The starting design was a 118-residue nanobody (VHH) directed at an aminotransferase from an unclassified Hahella; the target sequence may cover just one domain of that protein. All structures and binding effects described here were computed, and none was measured.

Target sequence: MKLLEFIDRVKKRPGMYLYGDNPLNSLEMMIYGYEVALKNHAIEGDLCNFRAEFNNYLFKALGWSTSRGWSNAIVANTASTEEATEIFFDLVGRFVLLKYGIKSSIYDG

Starting design: QVQLVESGGGLVQPGGSLRLSCVASGFLSSSGLANWFRQAPGKEREFVAGVLSKGNSTYYADSVKGRFTVSRDDAKNTVYLQMNSLKPEDTGVYYCKRRDRGTGTNLWGQGTQVTVSS

Residues are numbered sequentially along each chain, not by an antibody scheme. The nanobody sat against an acidic target helix bearing Glu82, Glu83, Glu86 and Asp90, and against the nearby hydrophobic side chains of Leu62, Trp64, Ile87 and Leu91. From CDR2, Leu52 and Tyr59 covered that hydrophobic surface, while Ser53 hydrogen-bonded to target Glu83. In CDR1, Leu33 and Asn35 met target Asp90. CDR3 laid Arg99 and Arg101 along the helix and reached target Asp108 with Lys97 and Asn106. Framework residues Phe37, Glu44 and Phe47 contacted target Gly109, Lys103 and Arg94, respectively.

Each variant was made from the incumbent, the best design up to that point, and compared with it.

## Variant 1: L52M

L52M made predicted binding much weaker, and the starting design stayed the incumbent. Binder Leu52 had rested against target Trp64 and Ile87; with methionine, the nanobody could not be placed reliably. Both side chains are hydrophobic, so the branched shape of leucine probably mattered.

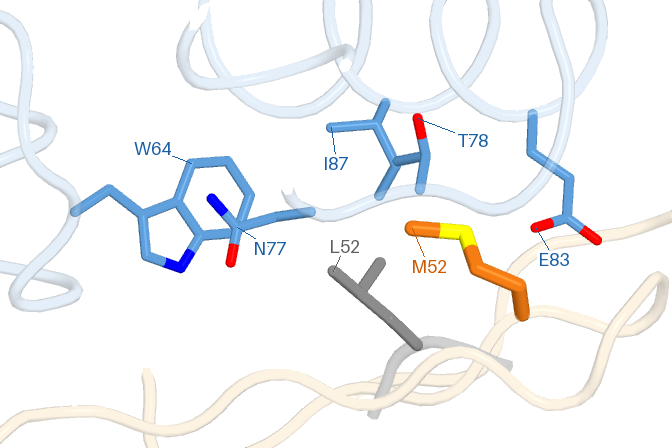
L52M beside target Trp64, Thr78, Glu83 and Ile87, with the old side chain in gray, the new one in orange and target residues in blue. Dashes in these pictures mark polar contacts in a single prediction; a bond that most other predictions lack is treated as absent in the text.

## Variant 2: S53G

Predicted binding was weaker with S53G, which was dropped. Binder Ser53 had held target Glu83 through both backbone and side-chain hydrogen bonds, and the variant's binding position was uncertain. Glycine lacks the hydroxyl and loosens the backbone, either of which could have unsettled CDR2.

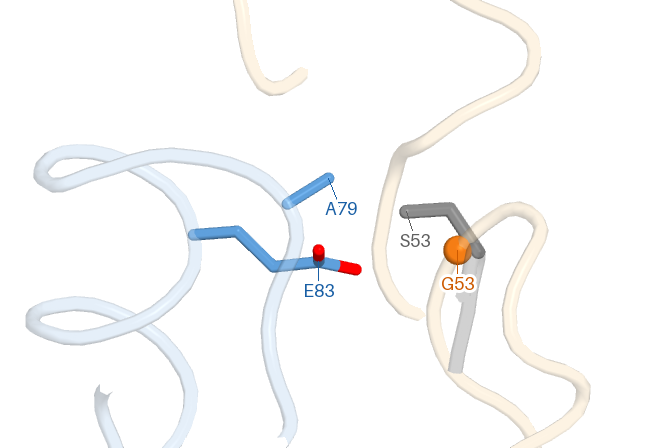
S53G laid onto the incumbent's pose, with target Ala79 and Glu83.

## Variant 3: G32N+Y59E

G32N+Y59E gave much weaker predicted binding and was not kept. Binder Gly32 had only grazed target Glu83 and Glu86, whereas binder Tyr59 had lain against target Leu62, Ile87, Leu91 and Arg94 and hydrogen-bonded to Asp90. No dependable complex emerged. Replacing that ring with a carboxylate near an aspartate was a plausible cause, but the mutations were not tested separately.

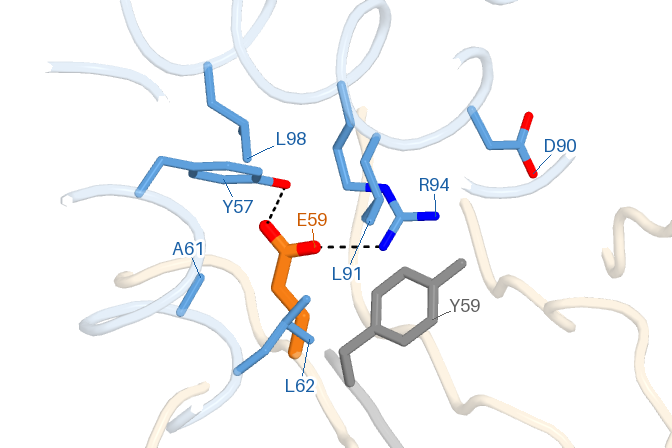
Y59E among target Leu62, Asp90, Leu91 and Arg94.

## Variant 4: N106G

With N106G, predicted binding was weaker, so the incumbent stood. Asn106 in CDR3 had hydrogen-bonded to target Asp108, and the glycine variant found no clear placement. Removing the side chain presumably cost contact with that target loop and may have made CDR3 more mobile.

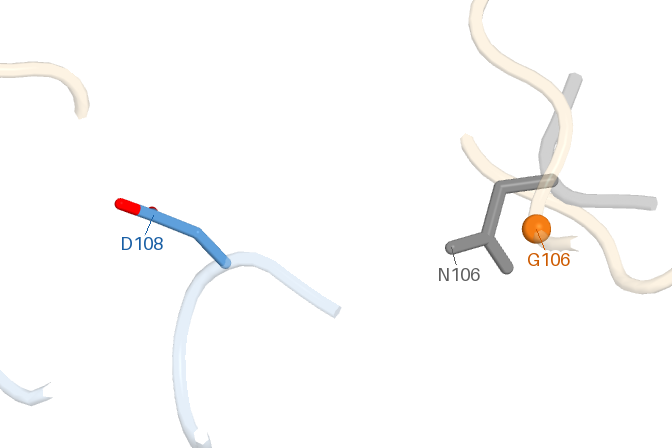
N106G next to target Asp108.

## Variant 5: S31E+G102S

S31E+G102S gave stronger predicted binding and became the incumbent. Neither Ser31 in CDR1 nor Gly102 in CDR3 had touched the target consistently. The new Glu31 hydrogen-bonded to target Ser80, despite lying near the like charge of target Glu82, and binder Arg101 gained contact with target Glu83. Binder Ser102 had no lasting partner. The new hydrogen bond was the most visible explanation, although an effect of serine on CDR3 shape could not be excluded.

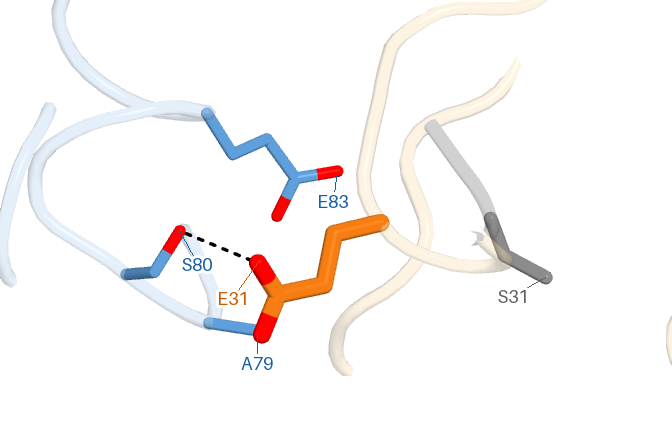
S31E with target Ala79, Ser80 and Glu83.

## Variant 6: L33N

L33N left predicted binding weaker and was set aside. Leu33 in CDR1 had leaned on target Ile87 and Asp90. Asparagine still touched Ile87 and formed hydrogen bonds to Asp90 and, through its backbone, to target Glu83. However, binder Asn35 and Tyr59 both lost their bonds to Asp90, and binder Arg101 lost its contact with Glu83. The new amide seemed to disrupt an existing polar network more than it extended it.

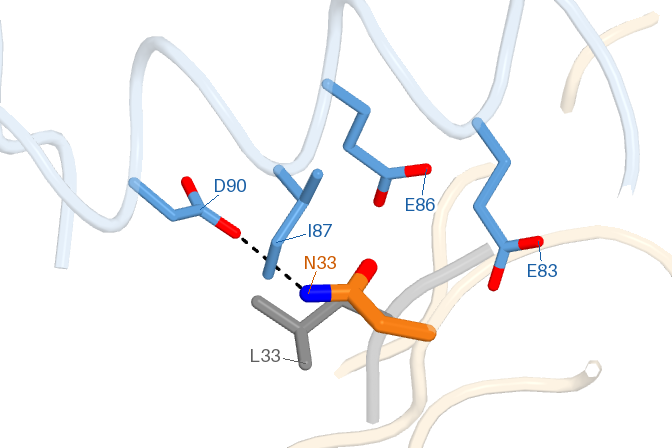
L33N against target Glu83, Glu86, Ile87 and Asp90.

## Variant 7: R101Y

Predicted binding became much stronger with R101Y, which was carried forward. Arg101 in CDR3 had lain against target Glu82 and Glu83 and formed a salt bridge with Glu86. Tyrosine packed against Glu82 and Glu86 and hydrogen-bonded to the latter. The gain came even though binder Lys97 also lost a salt bridge, to target Asp90. A rigid ring covering the glutamates' carbon chains, with a hydroxyl available for bonding, apparently suited this acidic patch better than a flexible positive charge.

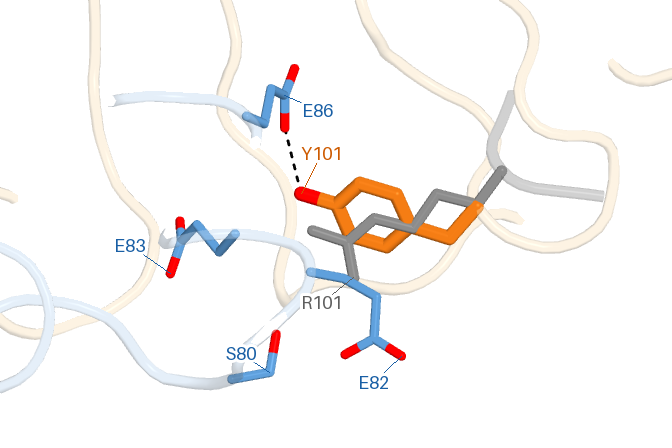
R101Y alongside target Ser80, Glu82, Glu83 and Glu86.

## Variant 8: N106L

N106L left predicted binding essentially unchanged and was not adopted. Binder Asn106's hydrogen bond to target Asp108 gave way to leucine packing against the same residue. Elsewhere, binder Phe37 and Leu52 gained contacts with target Tyr107 and Thr78, respectively, and binder Lys97 regained its bridge to target Asp90, while binder Tyr59 lost touch with target Arg94. Taken with the glycine result, this suggested that having a side chain here mattered more than the particular hydrogen bond.

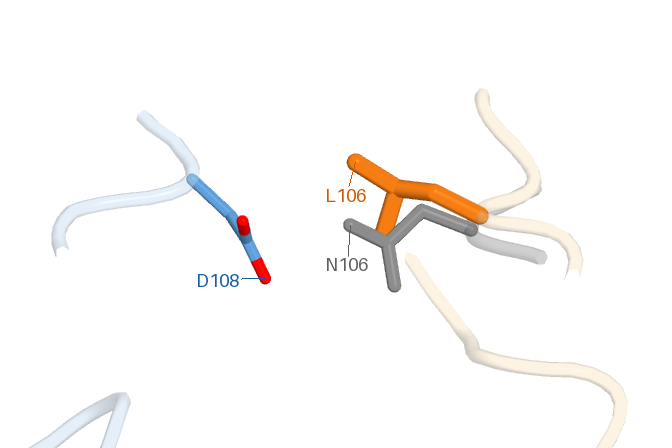
N106L beside target Asp108.

## Variant 9: K54V+N106K

For K54V+N106K, predicted binding was much weaker, and neither mutation was retained. Lys54 in CDR2 had hydrogen-bonded to the backbone of target Ala76 and run along Asn77, Thr78 and Ala79; binder Asn106 had bonded to target Asp108. The variant had no trustworthy placement. Valine may have been too short to follow the target loop, or lysine may have fitted poorly at position 106 despite its complementary charge.

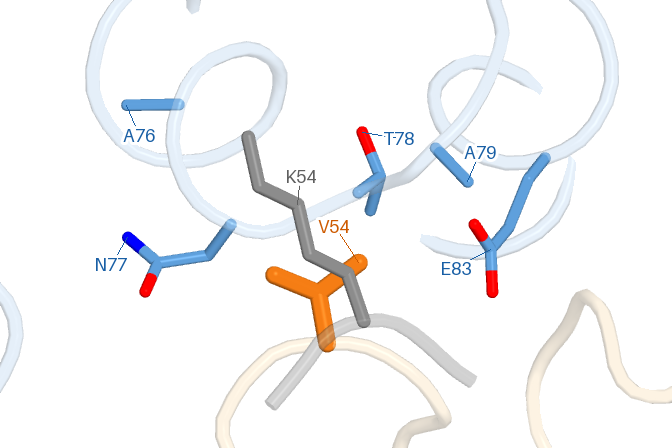
K54V near target Ala76, Asn77, Thr78 and Ala79.

## Variant 10: S57L+Y101S

S57L+Y101S made predicted binding far weaker and was discarded. Ser57 in CDR2 had only brushed target Leu62 and Trp64, while binder Tyr101 had covered target Glu82 and Glu86. The new contacts could not be established. Loss of the ring was a likely cause, though crowding by leucine could have contributed.

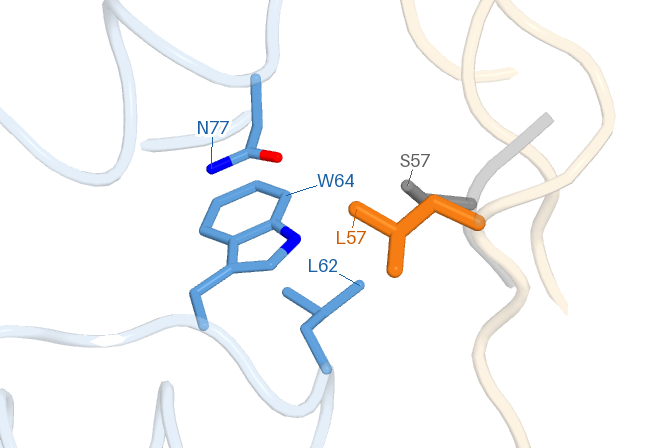
S57L superposed on the incumbent's pose, with target Leu62, Trp64 and Asn77.

## Variant 11: G32Y+Y59N

Much weaker predicted binding followed G32Y+Y59N, leaving the incumbent in place. The model did not settle on a binding position. Asparagine was probably too small and polar to replace binder Tyr59 over target Leu62, Ile87 and Leu91. Equally, a bulky ring in place of binder Gly32 might have crowded target Glu83 and Glu86. As in variant 3, the two positions could not be disentangled.

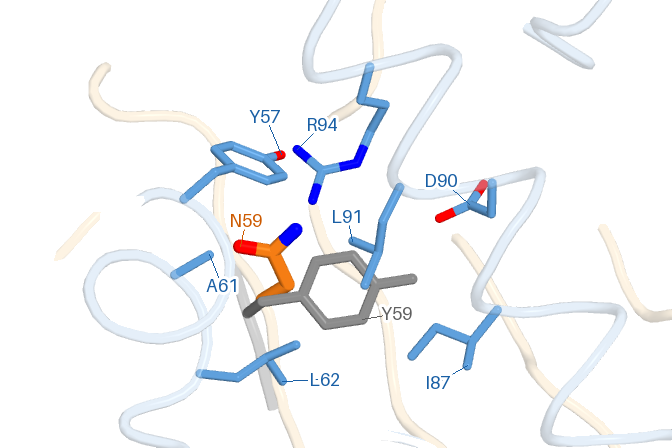
Y59N laid onto the incumbent's pose, among target Leu62, Ile87, Asp90, Leu91 and Arg94.

## Variant 12: R99H+Y101V

With R99H+Y101V, predicted binding was far weaker, and the pair was dropped. Binder Arg99 and Tyr101 had both pressed against target Glu86, with the tyrosine also supplying a hydrogen bond. No reliable arrangement was found for the variant. Shortening both side chains may have pulled CDR3 out of reach of the helix, but each mutation's share was unknown.

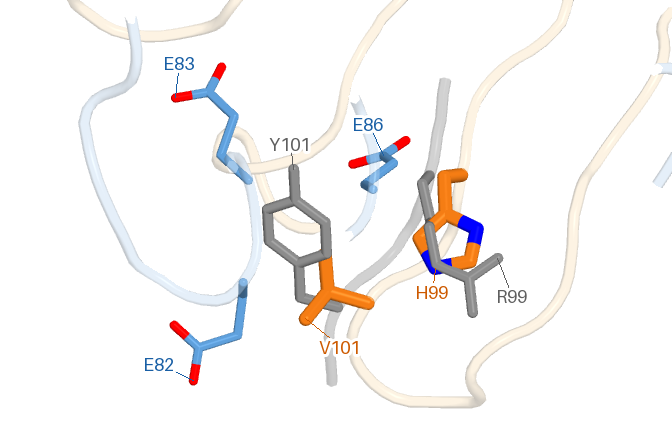
R99H+Y101V with target Glu82, Glu83 and Glu86.

## Variant 13: S53Q+Y101L

S53Q+Y101L produced much weaker predicted binding and was not carried forward. Binder Ser53 had bonded to target Glu83, and binder Tyr101 to target Glu86; the variant's interface was too uncertain to read. Glutamine might have been too long to reproduce serine's close bonding, while leucine offered bulk without a flat ring or hydroxyl. Either or both could have been responsible.

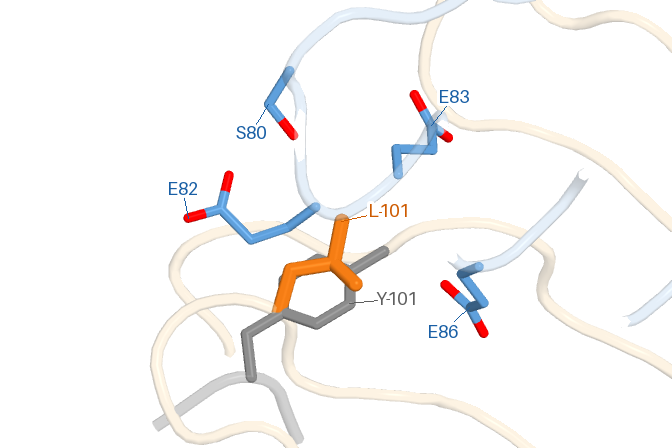
Y101L overlaid on the incumbent's pose, beside target Glu82, Glu83 and Glu86.

## Variant 14: L52R

Predicted binding was much weaker for L52R, so leucine stayed. In the incumbent, binder Leu52 touched target Trp64, Glu83 and Ile87. Arginine yielded no credible complex, despite the nearby glutamate. A long, charged side chain probably fitted badly against the tryptophan and isoleucine.

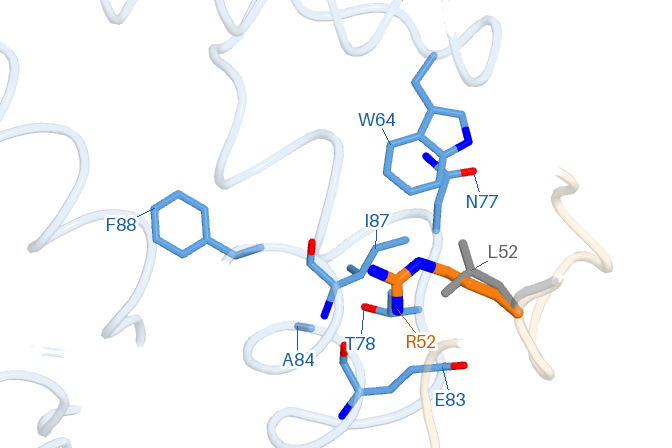
L52R laid onto the incumbent's pose, with target Trp64, Thr78, Glu83 and Ile87.

## Variant 15: L52T

L52T gave far weaker predicted binding, and the incumbent held. The nanobody's placement was again uncertain. Threonine is branched but shorter and more polar than leucine, and presumably could not fill the space by target Trp64 and Ile87. Together with methionine and arginine, it pointed to a site selective for both shape and hydrophobicity.

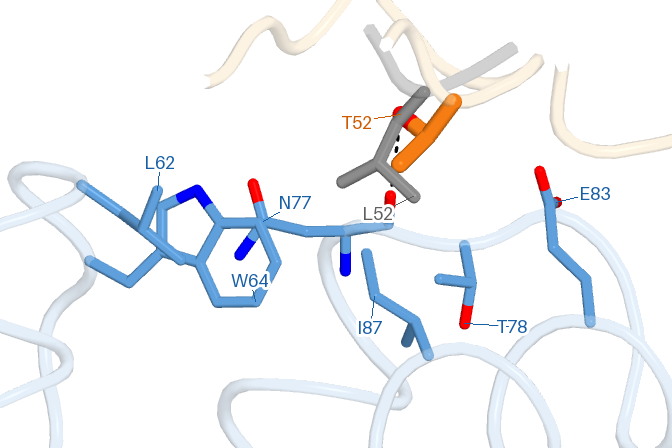
L52T among target Leu62, Trp64, Glu83 and Ile87.

## Variant 16: N56R

N56R made predicted binding stronger, and this variant took over as incumbent. Asn56 in CDR2 had made no persistent contact, whereas arginine reached target Thr78 and Ala79. Binder Leu52 also gained contact with Thr78, although binder Glu31 and Lys54 lost theirs with Ala79, and binder Leu33 with target Asp90. No new salt bridge appeared, so the benefit more likely came from arginine's reach across the loop than from charge pairing.

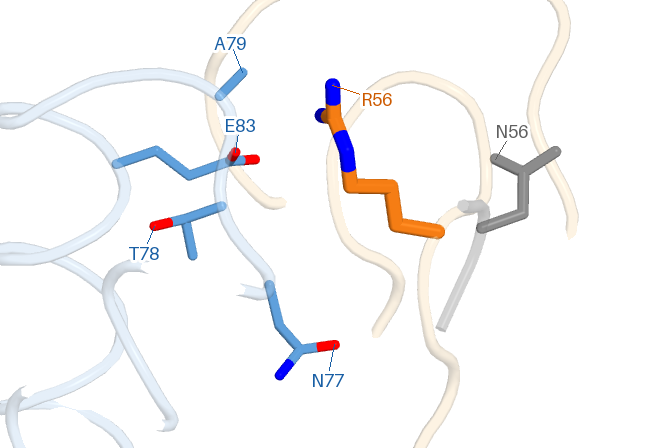
N56R near target Asn77, Thr78, Ala79 and Glu83.

## Variant 17: Y101S

With Y101S, predicted binding was much weaker, and tyrosine was retained. Binder Tyr101 had packed against target Glu82 and Glu86, hydrogen-bonding to Glu86 and the backbone of Glu83. Serine made no consistent contact. Binder Gly32 gained a backbone bond to Glu83 and binder Leu33 returned to target Asp90, but binder Leu52 lost target Thr78. Losing the tyrosine was thus costly by itself and could have sufficed to explain variant 10.

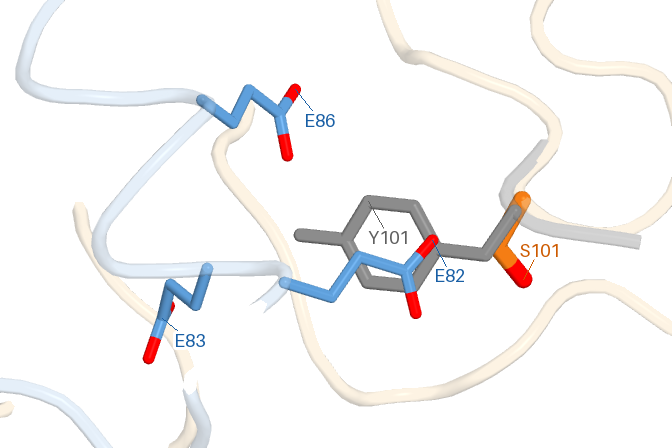
Y101S beside target Glu82, Glu83 and Glu86.

## Variant 18: S57M+Y101N

S57M+Y101N resulted in far weaker predicted binding and was not kept. In this incumbent, binder Ser57 touched and hydrogen-bonded to target Trp64, while binder Tyr101 lay on the acidic helix. The variant could not be positioned with confidence. Asparagine probably failed to replace the ring's packing, and methionine lacks serine's hydroxyl, but the separate effect of S57M remained unknown.

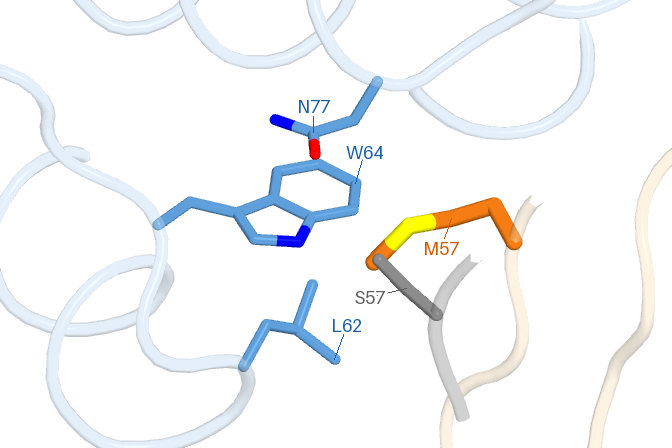
S57M with target Leu62, Trp64 and Asn77.

## The final design

The best design overall was variant 16, carrying S31E+N56R+R101Y+G102S. Its predicted binding was much stronger than that of the start, and its interface was modelled with confidence.

Final design: QVQLVESGGGLVQPGGSLRLSCVASGFLSSEGLANWFRQAPGKEREFVAGVLSKGRSTYYADSVKGRFTVSRDDAKNTVYLQMNSLKPEDTGVYYCKRRDYSTGTNLWGQGTQVTVSS

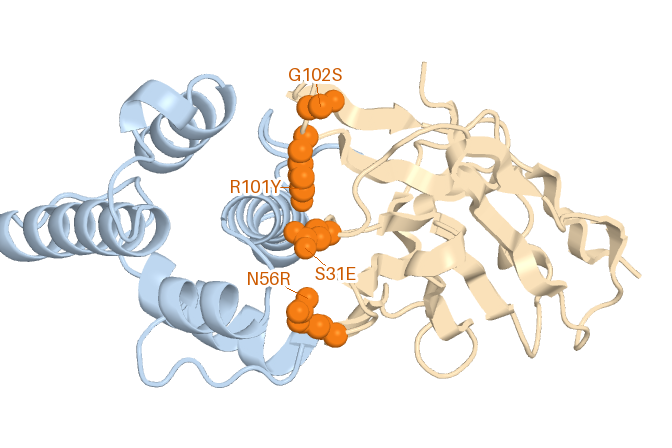
The whole final complex, with the target in pale blue, the binder in pale orange and the side chains that differ from the start as orange spheres.

## What this target wants from a binder

The predictions favored close packing backed by hydrogen bonds, even on this acidic surface. The clearest preferences were for tyrosine at binder position 101, across target Glu82 and Glu86, and leucine at 52, against target Trp64 and Ile87. They also favored serine at 53 for target Glu83, leucine at 33 beside target Ile87, and a long arginine at 56 reaching target Thr78 and Ala79. At binder position 106, asparagine and leucine served about equally against target Asp108. Keeping binder Tyr59 over the hydrophobic patch and adding Glu31 near target Ser80 also looked favorable, though both rested on paired mutations.

The predictions argued against methionine, arginine or threonine at 52, smaller nonaromatic residues at 101, glycine at 53 or 106, and polar changes that disturb the bonds from binder Asn35 and Tyr59 to target Asp90. Charge alone was a poor guide: arginine improved predicted binding at 56, greatly weakened it at 52 and was outdone by tyrosine at 101.